# Reshaping a minibinder for an HPt domain protein

The target is an HPt domain-containing protein from unclassified Desulfobacteraceae; the sequence may cover just one domain.

Target sequence: MDHILDKQALMDMIDHNADLLKELIRLYLANLPKLMAQIKEGVLKKDGSMIEQPAHALKGMSYNISAQKIASAALTLEKTGRSNDLTQIQENYAVLEKEAQDLENVLNALLQSAG

Starting minibinder, 90 residues: MPLSRSEIRLVVLLFQLAGEIFSRFGDEEAIRAANKAAVRDPAKYAEAFDRAARKYGTELTPEIRELLRALREGESPEEAIELLEKILRQ

Folding the sequences together gives this model.
């Protein structure tokens, strides 16, 4: 669980500000399904240009909350989209999808416990 | 002193900008440094952002340069938010 989201790094970055934490989490959870849907559409259409931009956005958004695993999975999708070499796209997308599901569960739990 | 609603919004948008501009370089520590500065002092975010841009040879648009000037000069959160919303909606 800690490898999905580095909670200590996140809290240190935001000076333990609970209101900021909640706002960052809410924004992430609001945008995550949109970005995942855009990536999935590019995967289904086999169009690397449709994958690259939302994968880039997901990576940046994930760095902002210290979510390294999903950021790494997003980087792989970004590179795949940039090169338009989709030979491993199903495997790469499956990794990203799992990391997104795991992170979503962790963020929902953290949002509830943040009071 | 807790952050106001406008200050929280400003910090969130500054996080978004740093991520969008600098994530391509894979340097999470540079993004983290800018984000930590944003929480404490927006003028220091501008300094950290400039350091990262120089490190990676990133050309900043005039709109981003205006934002960084506004942060350095301590203009209101509302003015910085307005600039950021234009930058991020492009």
């Amino acid at each position: 669980m800690d490898h999905i989201l580095d909670k200590q790094a996140l809290m240190d970055m935001i000076d333990h500000n609970a209101d900021l934490l909640k706002e960052l989490i809410r924004l992430y959870l609001a945008n995550l399904p949109k970005l995942m849907a855009q990536i999935k559409e590019g995967v289904l259409k086999k169009d690397g240009s449709m994958i690259e931009q939302p994968a880039h956005a997901l990576k940046g958004m994930s760095y902002n909350i210290s979510a390294q695993k999903i950021a790494s999975a997003a980087l792989t999708l970004e590179k795949t989209g940039r090169s338009n070499d989709l030979t491993q796209i199903q495997e790469n997308y499956a990794v990203l999808e799992k990391e997104a599901q795991d992170l979503e569960n962790v963020l929902n739990a953290l949002l509830q416990s943040a009071g | 002193m807790p952050l106001s609603r406008s200050e929280i919004r400003l910090v969130v948008l500054l996080f978004q900008l740093a991520g969008e501009i600098f994530s391509r370089f894979g340097d999470e520590e540079a993004i983290r440094a800018a984000n930590k500065a944003a929480v404490r002092d927006p003028a220091k975010y501008a300094e950290a952002f400039d350091r990262a841009a120089r490190k990676y040879g990133t050309e900043l648009t005039p709109e981003i340069r205006e934002l960084l000037r506004a942060l350095r000069e301590g203009e209101s959160p509302e003015e910085a938010i307005e600039l950021l919303e234009k930058i991020l909606r492009q």

The target's site is mostly helical, mixing nonpolar Met13, Ile14, Leu20 and Leu24 with polar or charged Asp15, Lys59, Tyr63 and Asn64. Two binder helices lie against it.

All structures and binding outcomes here are computed, not measured. Each step mutates the baseline, the best binder so far, and mutations carry forward only where stated.

## 1. Leu3Phe, Val11Phe and Phe15Tyr

Binder loop residue Leu3 grazes target Asn17. On the first helix, Val11 meets target Leu20, and Phe15 nestles among target Met13, Ile14, Leu24 and Asn64. With these mutations, is predicted binding tightened or loosened?

Greatly loosened, by the look of it. No reliable bound arrangement emerges. The larger side chains may crowd the interface, but none can be singled out.

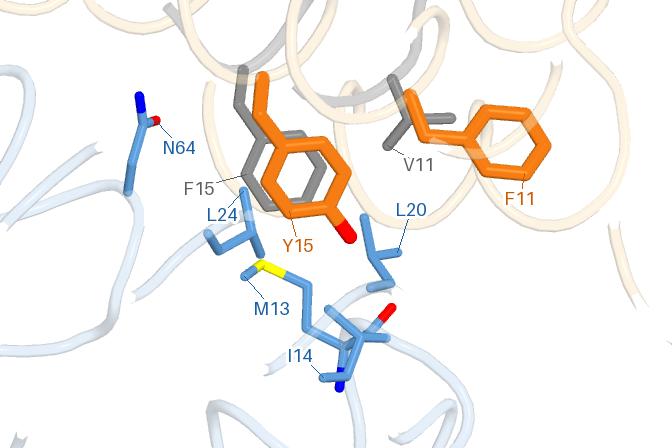
Phe15Tyr and Val11Phe, old side chains gray and new ones orange, with target Met13, Ile14, Leu20, Leu24 and Asn64 in blue. Here and below, any dashes link polar atoms that lie close in one sampled model; the description keeps to bonds found in a majority of the models.

## 2. Glu20Ala, Glu28Met and Asn35Ile

Binder Glu20 hydrogen-bonds through its backbone to target His56. On the second helix, Glu28 bonds to target Gln68, and Asn35 to target Asn64. Would this variant be preferred over the baseline?

No, the baseline is predicted to bind far better. Met28 and Ile35 still touch target Tyr63 and Met13 respectively, but those hydrogen bonds vanish. Nonpolar contact seems a poor substitute.

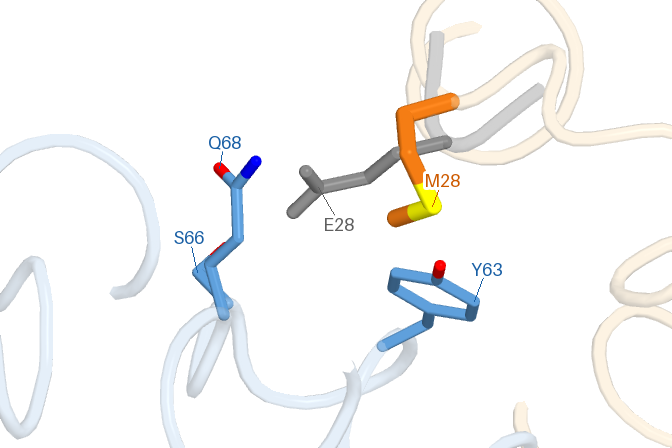
Glu28Met with target Tyr63, Ser66 and Gln68.

## 3. Gln16Tyr, Glu20His and Ser23Gln

Along the first helix, Gln16 brushes target Asn64, Glu20 bonds to target His56, and Ser23 rests against target Lys59 and Tyr63. Are these mutations expected to increase affinity?

No; a large decrease is expected. Tyr16 reaches target Leu27, Asn31 and Met61, and Gln23 bonds to target His56 and Lys59. However, His20 makes little contact, and binder Ile31 leaves target Tyr63. The added bulk may shift how the helices sit.

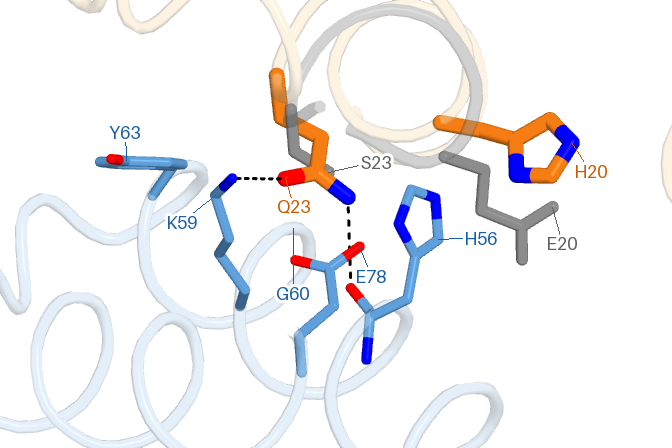
Ser23Gln and Glu20His with target His56, Lys59, Gly60 and Tyr63.

## 4. Phe15Leu

Binder Phe15 spans target Met13, Ile14, Leu24 and Asn64. How should a variant with leucine here rank against the baseline?

Far below it in predicted binding. Leu15 retains only the contact with target Leu24 and its own backbone's hydrogen bond to target Asn64. Leucine is hydrophobic too, but apparently cannot cover the patch as the broad ring does.

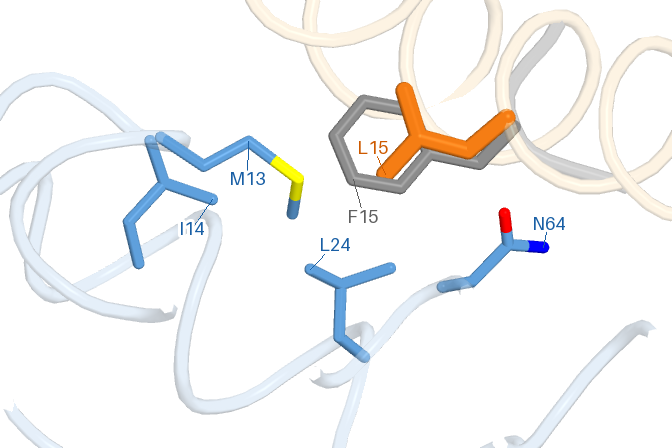
Phe15Leu with target Met13, Ile14, Leu24 and Asn64.

## 5. Val39Tyr

Val39, on the second helix, sits against target Ile14 and Leu20. Does tyrosine enhance binding?

No, it sharply reduces predicted binding. Tyr39 touches target Asp15, Asn17 and Leu20 but gives up Ile14, while binder Arg32 loses target Ala9. The ring probably overfills a space suited to a compact side chain.

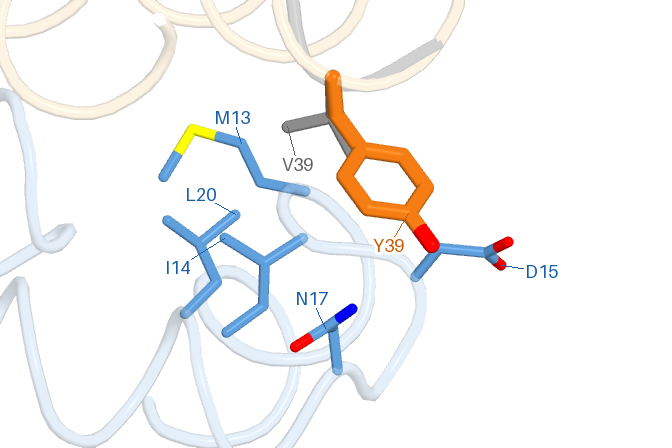
Val39Tyr with target Ile14, Asp15, Asn17 and Leu20.

## 6. Arg32Tyr

Arg32, on the second helix, lies against target Ala9 and Met13, hydrogen-bonding to the Ala9 backbone. In what direction, if any, would tyrosine move binding?

Upward, in the prediction. Tyr32 keeps those contacts and adds a bond to the target's Met13 backbone, while binder Arg40 gains bonds to the backbone of target Asp12 and Met13. A rigid ring with a hydroxyl may pack and bond more economically than flexible arginine. Arg32Tyr joins the baseline.

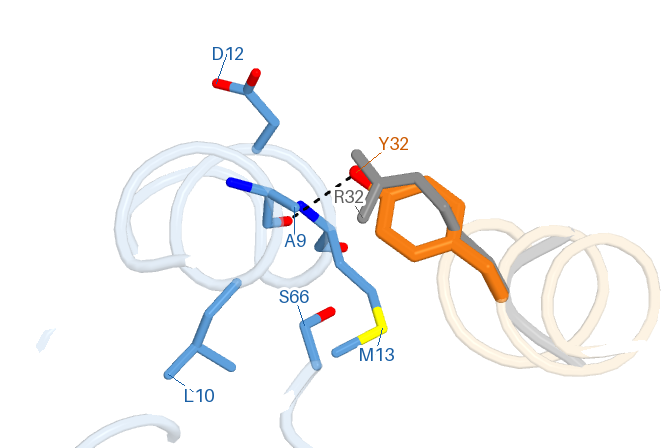
Arg32Tyr with target Ala9, Asp12 and Met13.

## 7. Val11Ile

Binder Val11 leans on target Leu20. With isoleucine, is predicted binding tightened or loosened?

Seemingly neither. Ile11 meets the same leucine; binder Leu3 gains contact with target Asn17, while Phe15 loses target Ile14. The extra carbon appears tolerated without benefit, and valine stays.

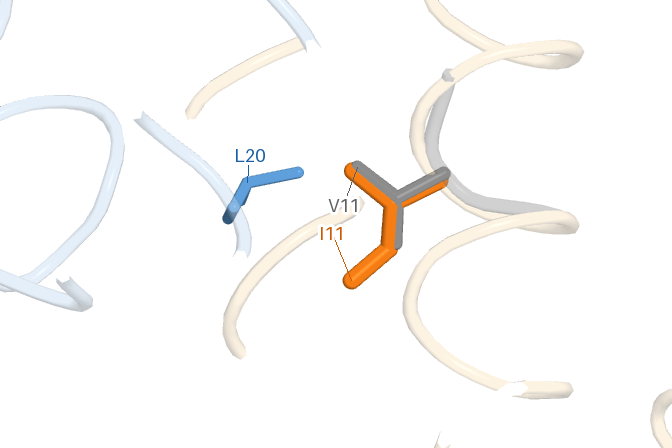
Val11Ile with target Leu20.

## 8. Arg40Phe

Arg40, on the second helix, forms a salt bridge with target Asp15 and bonds to the backbone of target Asp12 and Met13. Would phenylalanine be preferred?

No, the baseline is predicted to bind better. Phe40 merely rests against target Asp15. A bulky ring may be an awkward neighbor for a carboxylate, screening it from water.

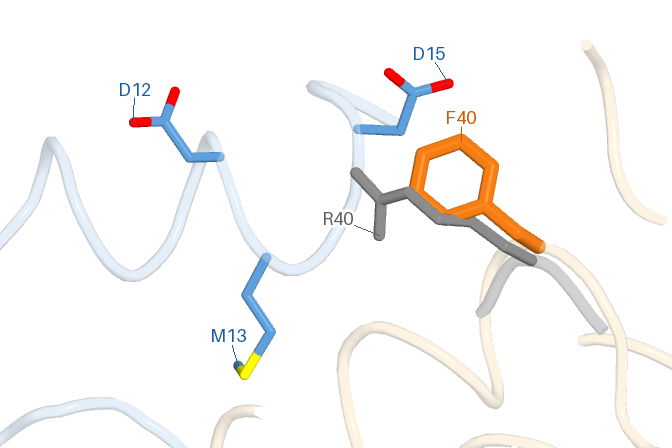
Arg40Phe with target Asp12, Met13 and Asp15.

## 9. Gln16Leu

Binder Gln16 only skims target Asn64. Is leucine expected to increase affinity?

No; essentially no change is expected. Leu16 finds nonpolar company in target Leu27, but binder Val12 slips off target Glu23. Gain and loss may offset each other.

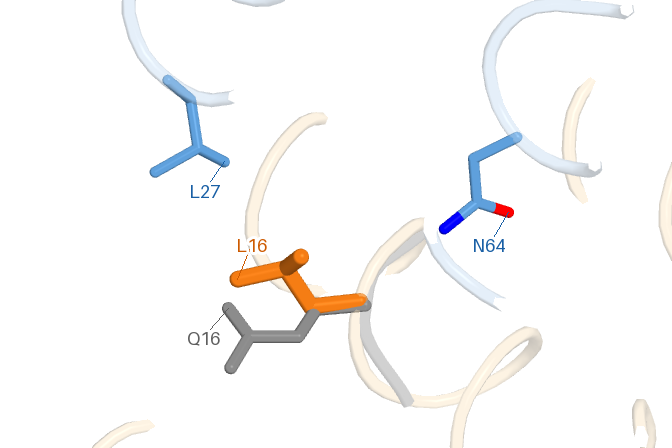
Gln16Leu with target Leu27 and Asn64.

## 10. Pro2Leu, Phe15Asn and Arg40Tyr

Binder loop residue Pro2 hardly reaches target Asn17, Phe15 covers the nonpolar patch, and Arg40 pairs with target Asp15. How should this variant rank against the baseline?

Far below it in predicted binding, with no dependable placement on the target. Small, polar asparagine at position 15 is a plausible cause given step 4, though the other mutations may contribute.

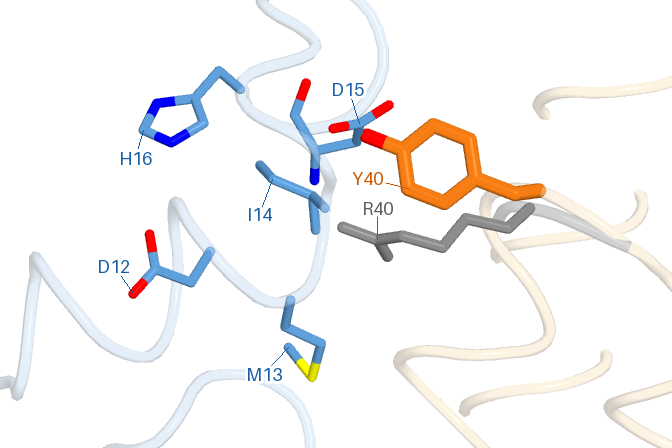
Arg40Tyr, with the variant overlaid on the earlier design's pose, beside target Asp12, Met13 and Asp15.

## 11. Arg40Tyr

Binder Arg40 engages target Asp15 and the nearby backbone. Does tyrosine alone enhance binding?

No, it reduces predicted binding. Tyr40 hydrogen-bonds to target Asp15, but binder Val39 loses target Leu20. As with phenylalanine, the ring may fit poorly, even with a hydroxyl to offer.

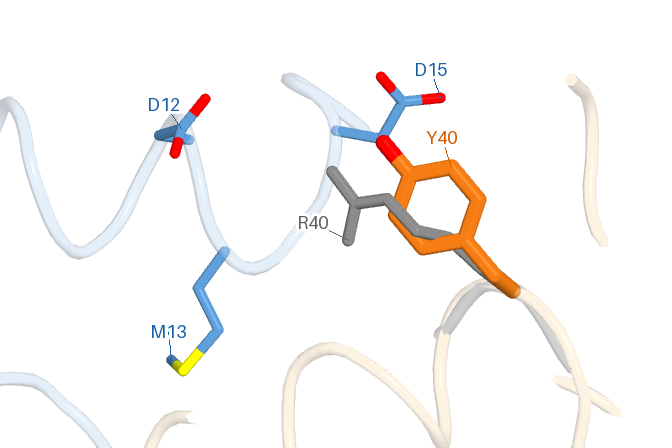
Arg40Tyr with target Asp12, Met13 and Asp15.

## 12. Arg5Glu

Arg5, early in the first helix, has no lasting contact with the target. In what direction, if any, would reversing its charge move binding?

No direction; predicted binding stays put. Glu5 is equally unengaged, which probably explains the tolerance, although binder Ile8 and Val12 shed some packing.

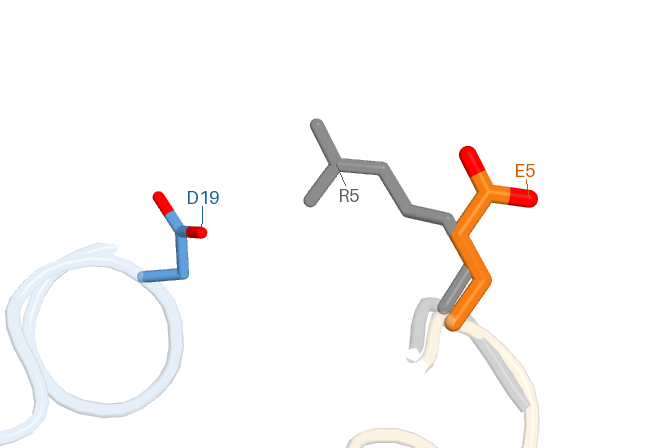
Arg5Glu with target Asp19.

## 13. Met1Ser, Glu20Ser and Gly26Asp

Binder Met1 grazes target Asn17, and Glu20's backbone bonds to target His56. Gly26, in the loop between the helices, brushes target Tyr63. With these mutations, is predicted binding tightened or loosened?

Tightened, by the look of it. Asp26 forms a salt bridge with target Lys59, hydrogen-bonds to target Tyr63 and touches target Leu75, despite the like charge of target Glu78 nearby. Ser20 keeps the backbone bond, and Ser1 stays free. The new loop contacts are a plausible explanation, but no variant isolates them. All three mutations join the baseline.

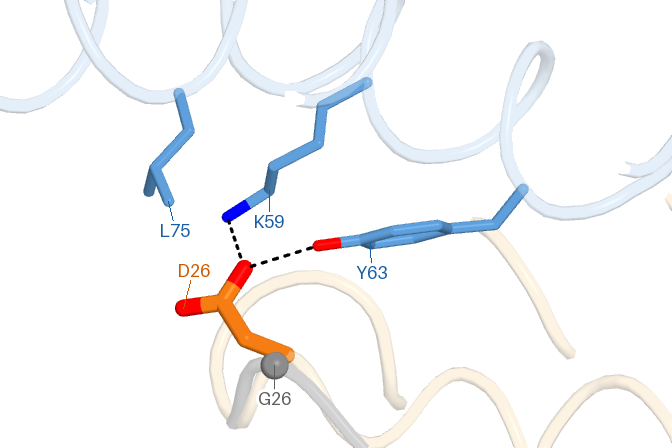
Gly26Asp with target Lys59, Tyr63 and Leu75.

## 14. Ile8Phe, Val12Ile and Phe15Tyr

On the first helix, Ile8 meets target Asp19, Leu20 and Glu23, Val12 now only skims that target helix, and Phe15 occupies the nonpolar patch. Would this variant be preferred?

No, the baseline is predicted to bind far better. Phe8 keeps the same partners and Ile12 settles against target Leu20, Glu23 and Leu24, but Tyr15 loses its packing against target Asn64. Binder Gln16 and Val39 also lose leucine contacts, suggesting that the combined bulk unsettles the fit.

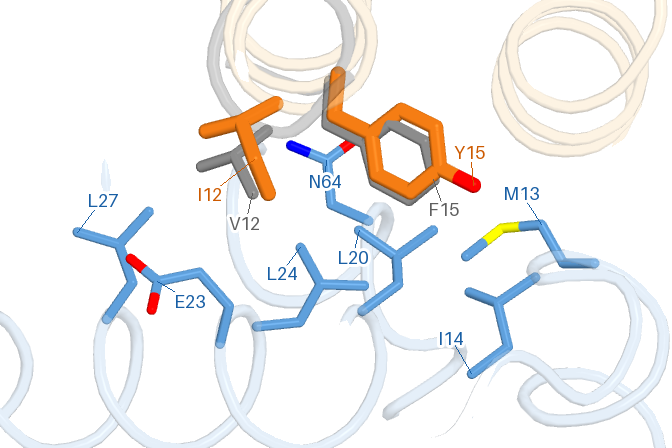
Phe15Tyr and Val12Ile with target Met13, Ile14, Leu20, Glu23, Leu24 and Asn64.

## 15. Phe15Tyr, Tyr32Phe and Lys36Asn

Binder Phe15, Tyr32 and Lys36 all touch target Met13, and Tyr32 bonds to the target backbone. Are these mutations expected to increase affinity?

No; a decrease is expected. Tyr15 and Asn36 gain hydrogen bonds to the target backbone around Met13, while Phe32 and binder Arg40 lose theirs. The new bonds apparently fail to compensate, though the cost cannot be assigned to one mutation.

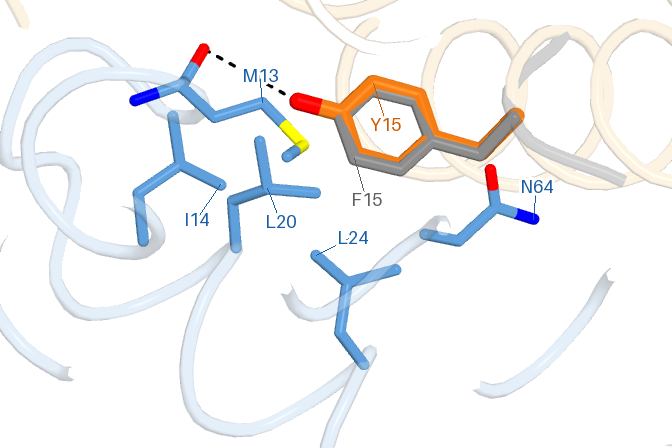
Phe15Tyr with target Met13, Ile14, Leu24 and Asn64.

## 16. Arg40Ala

Binder Arg40 still holds target Asp15 and the backbone of target Asp12 and Met13. How should the alanine variant rank against the baseline?

About level in predicted binding, so arginine stays. Ala40 makes no lasting contact, so the contacts do not explain the tie. The earlier aromatic replacements probably suffered more from their rings than from losing the salt bridge.

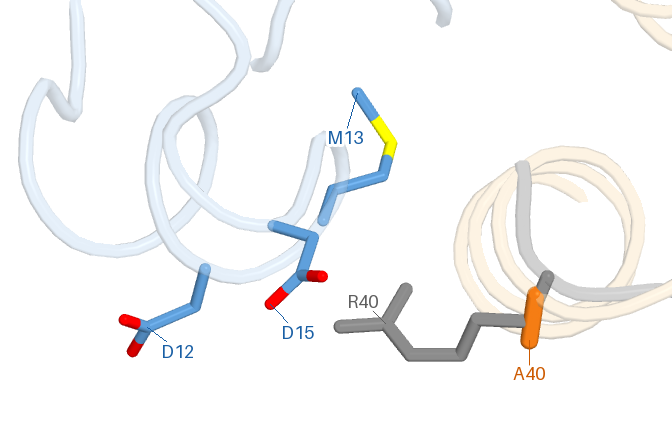
Arg40Ala with target Asp12, Met13 and Asp15.

## What does this target want from a binder?

The best design carries Met1Ser, Glu20Ser, Gly26Asp and Arg32Tyr. It is predicted to bind far better than the start, with a confidently modelled interface.

Final sequence: SPLSRSEIRLVVLLFQLAGSIFSRFDDEEAIYAANKAAVRDPAKYAEAFDRAARKYGTELTPEIRELLRALREGESPEEAIELLEKILRQ

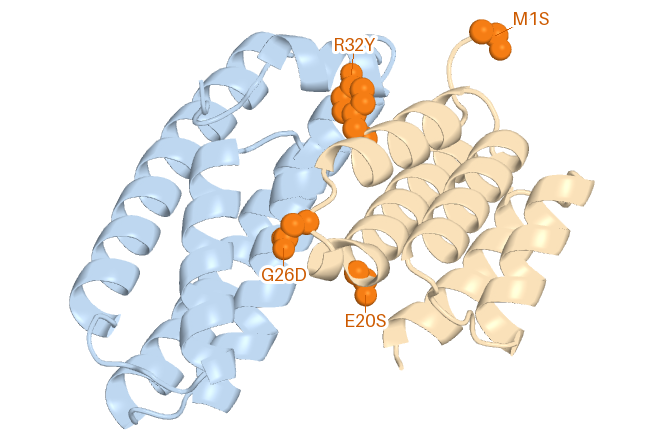
The final complex, target pale blue and binder pale orange, with side chains that differ from the start as orange spheres.

The predictions favor a closely fitted nonpolar center: phenylalanine at binder position 15 against target Met13, Ile14 and Leu24, flanked by aliphatic Ile8, Val11 and Val39. They favor tyrosine at 32, which both packs and bonds to the target backbone. Aspartate at 26, facing target Lys59 and Tyr63, and asparagine at 35, facing target Asn64, also look useful, though both were changed only alongside other residues.

Binder positions 5, 11, 16 and 40 tolerate glutamate, isoleucine, leucine and alanine respectively. The predictions argue against shrinking Phe15 or placing aromatic rings at 39 or 40, and every combination containing Phe15Tyr fares worse. Extra contacts alone do not ensure a predicted gain, especially when larger side chains displace existing ones.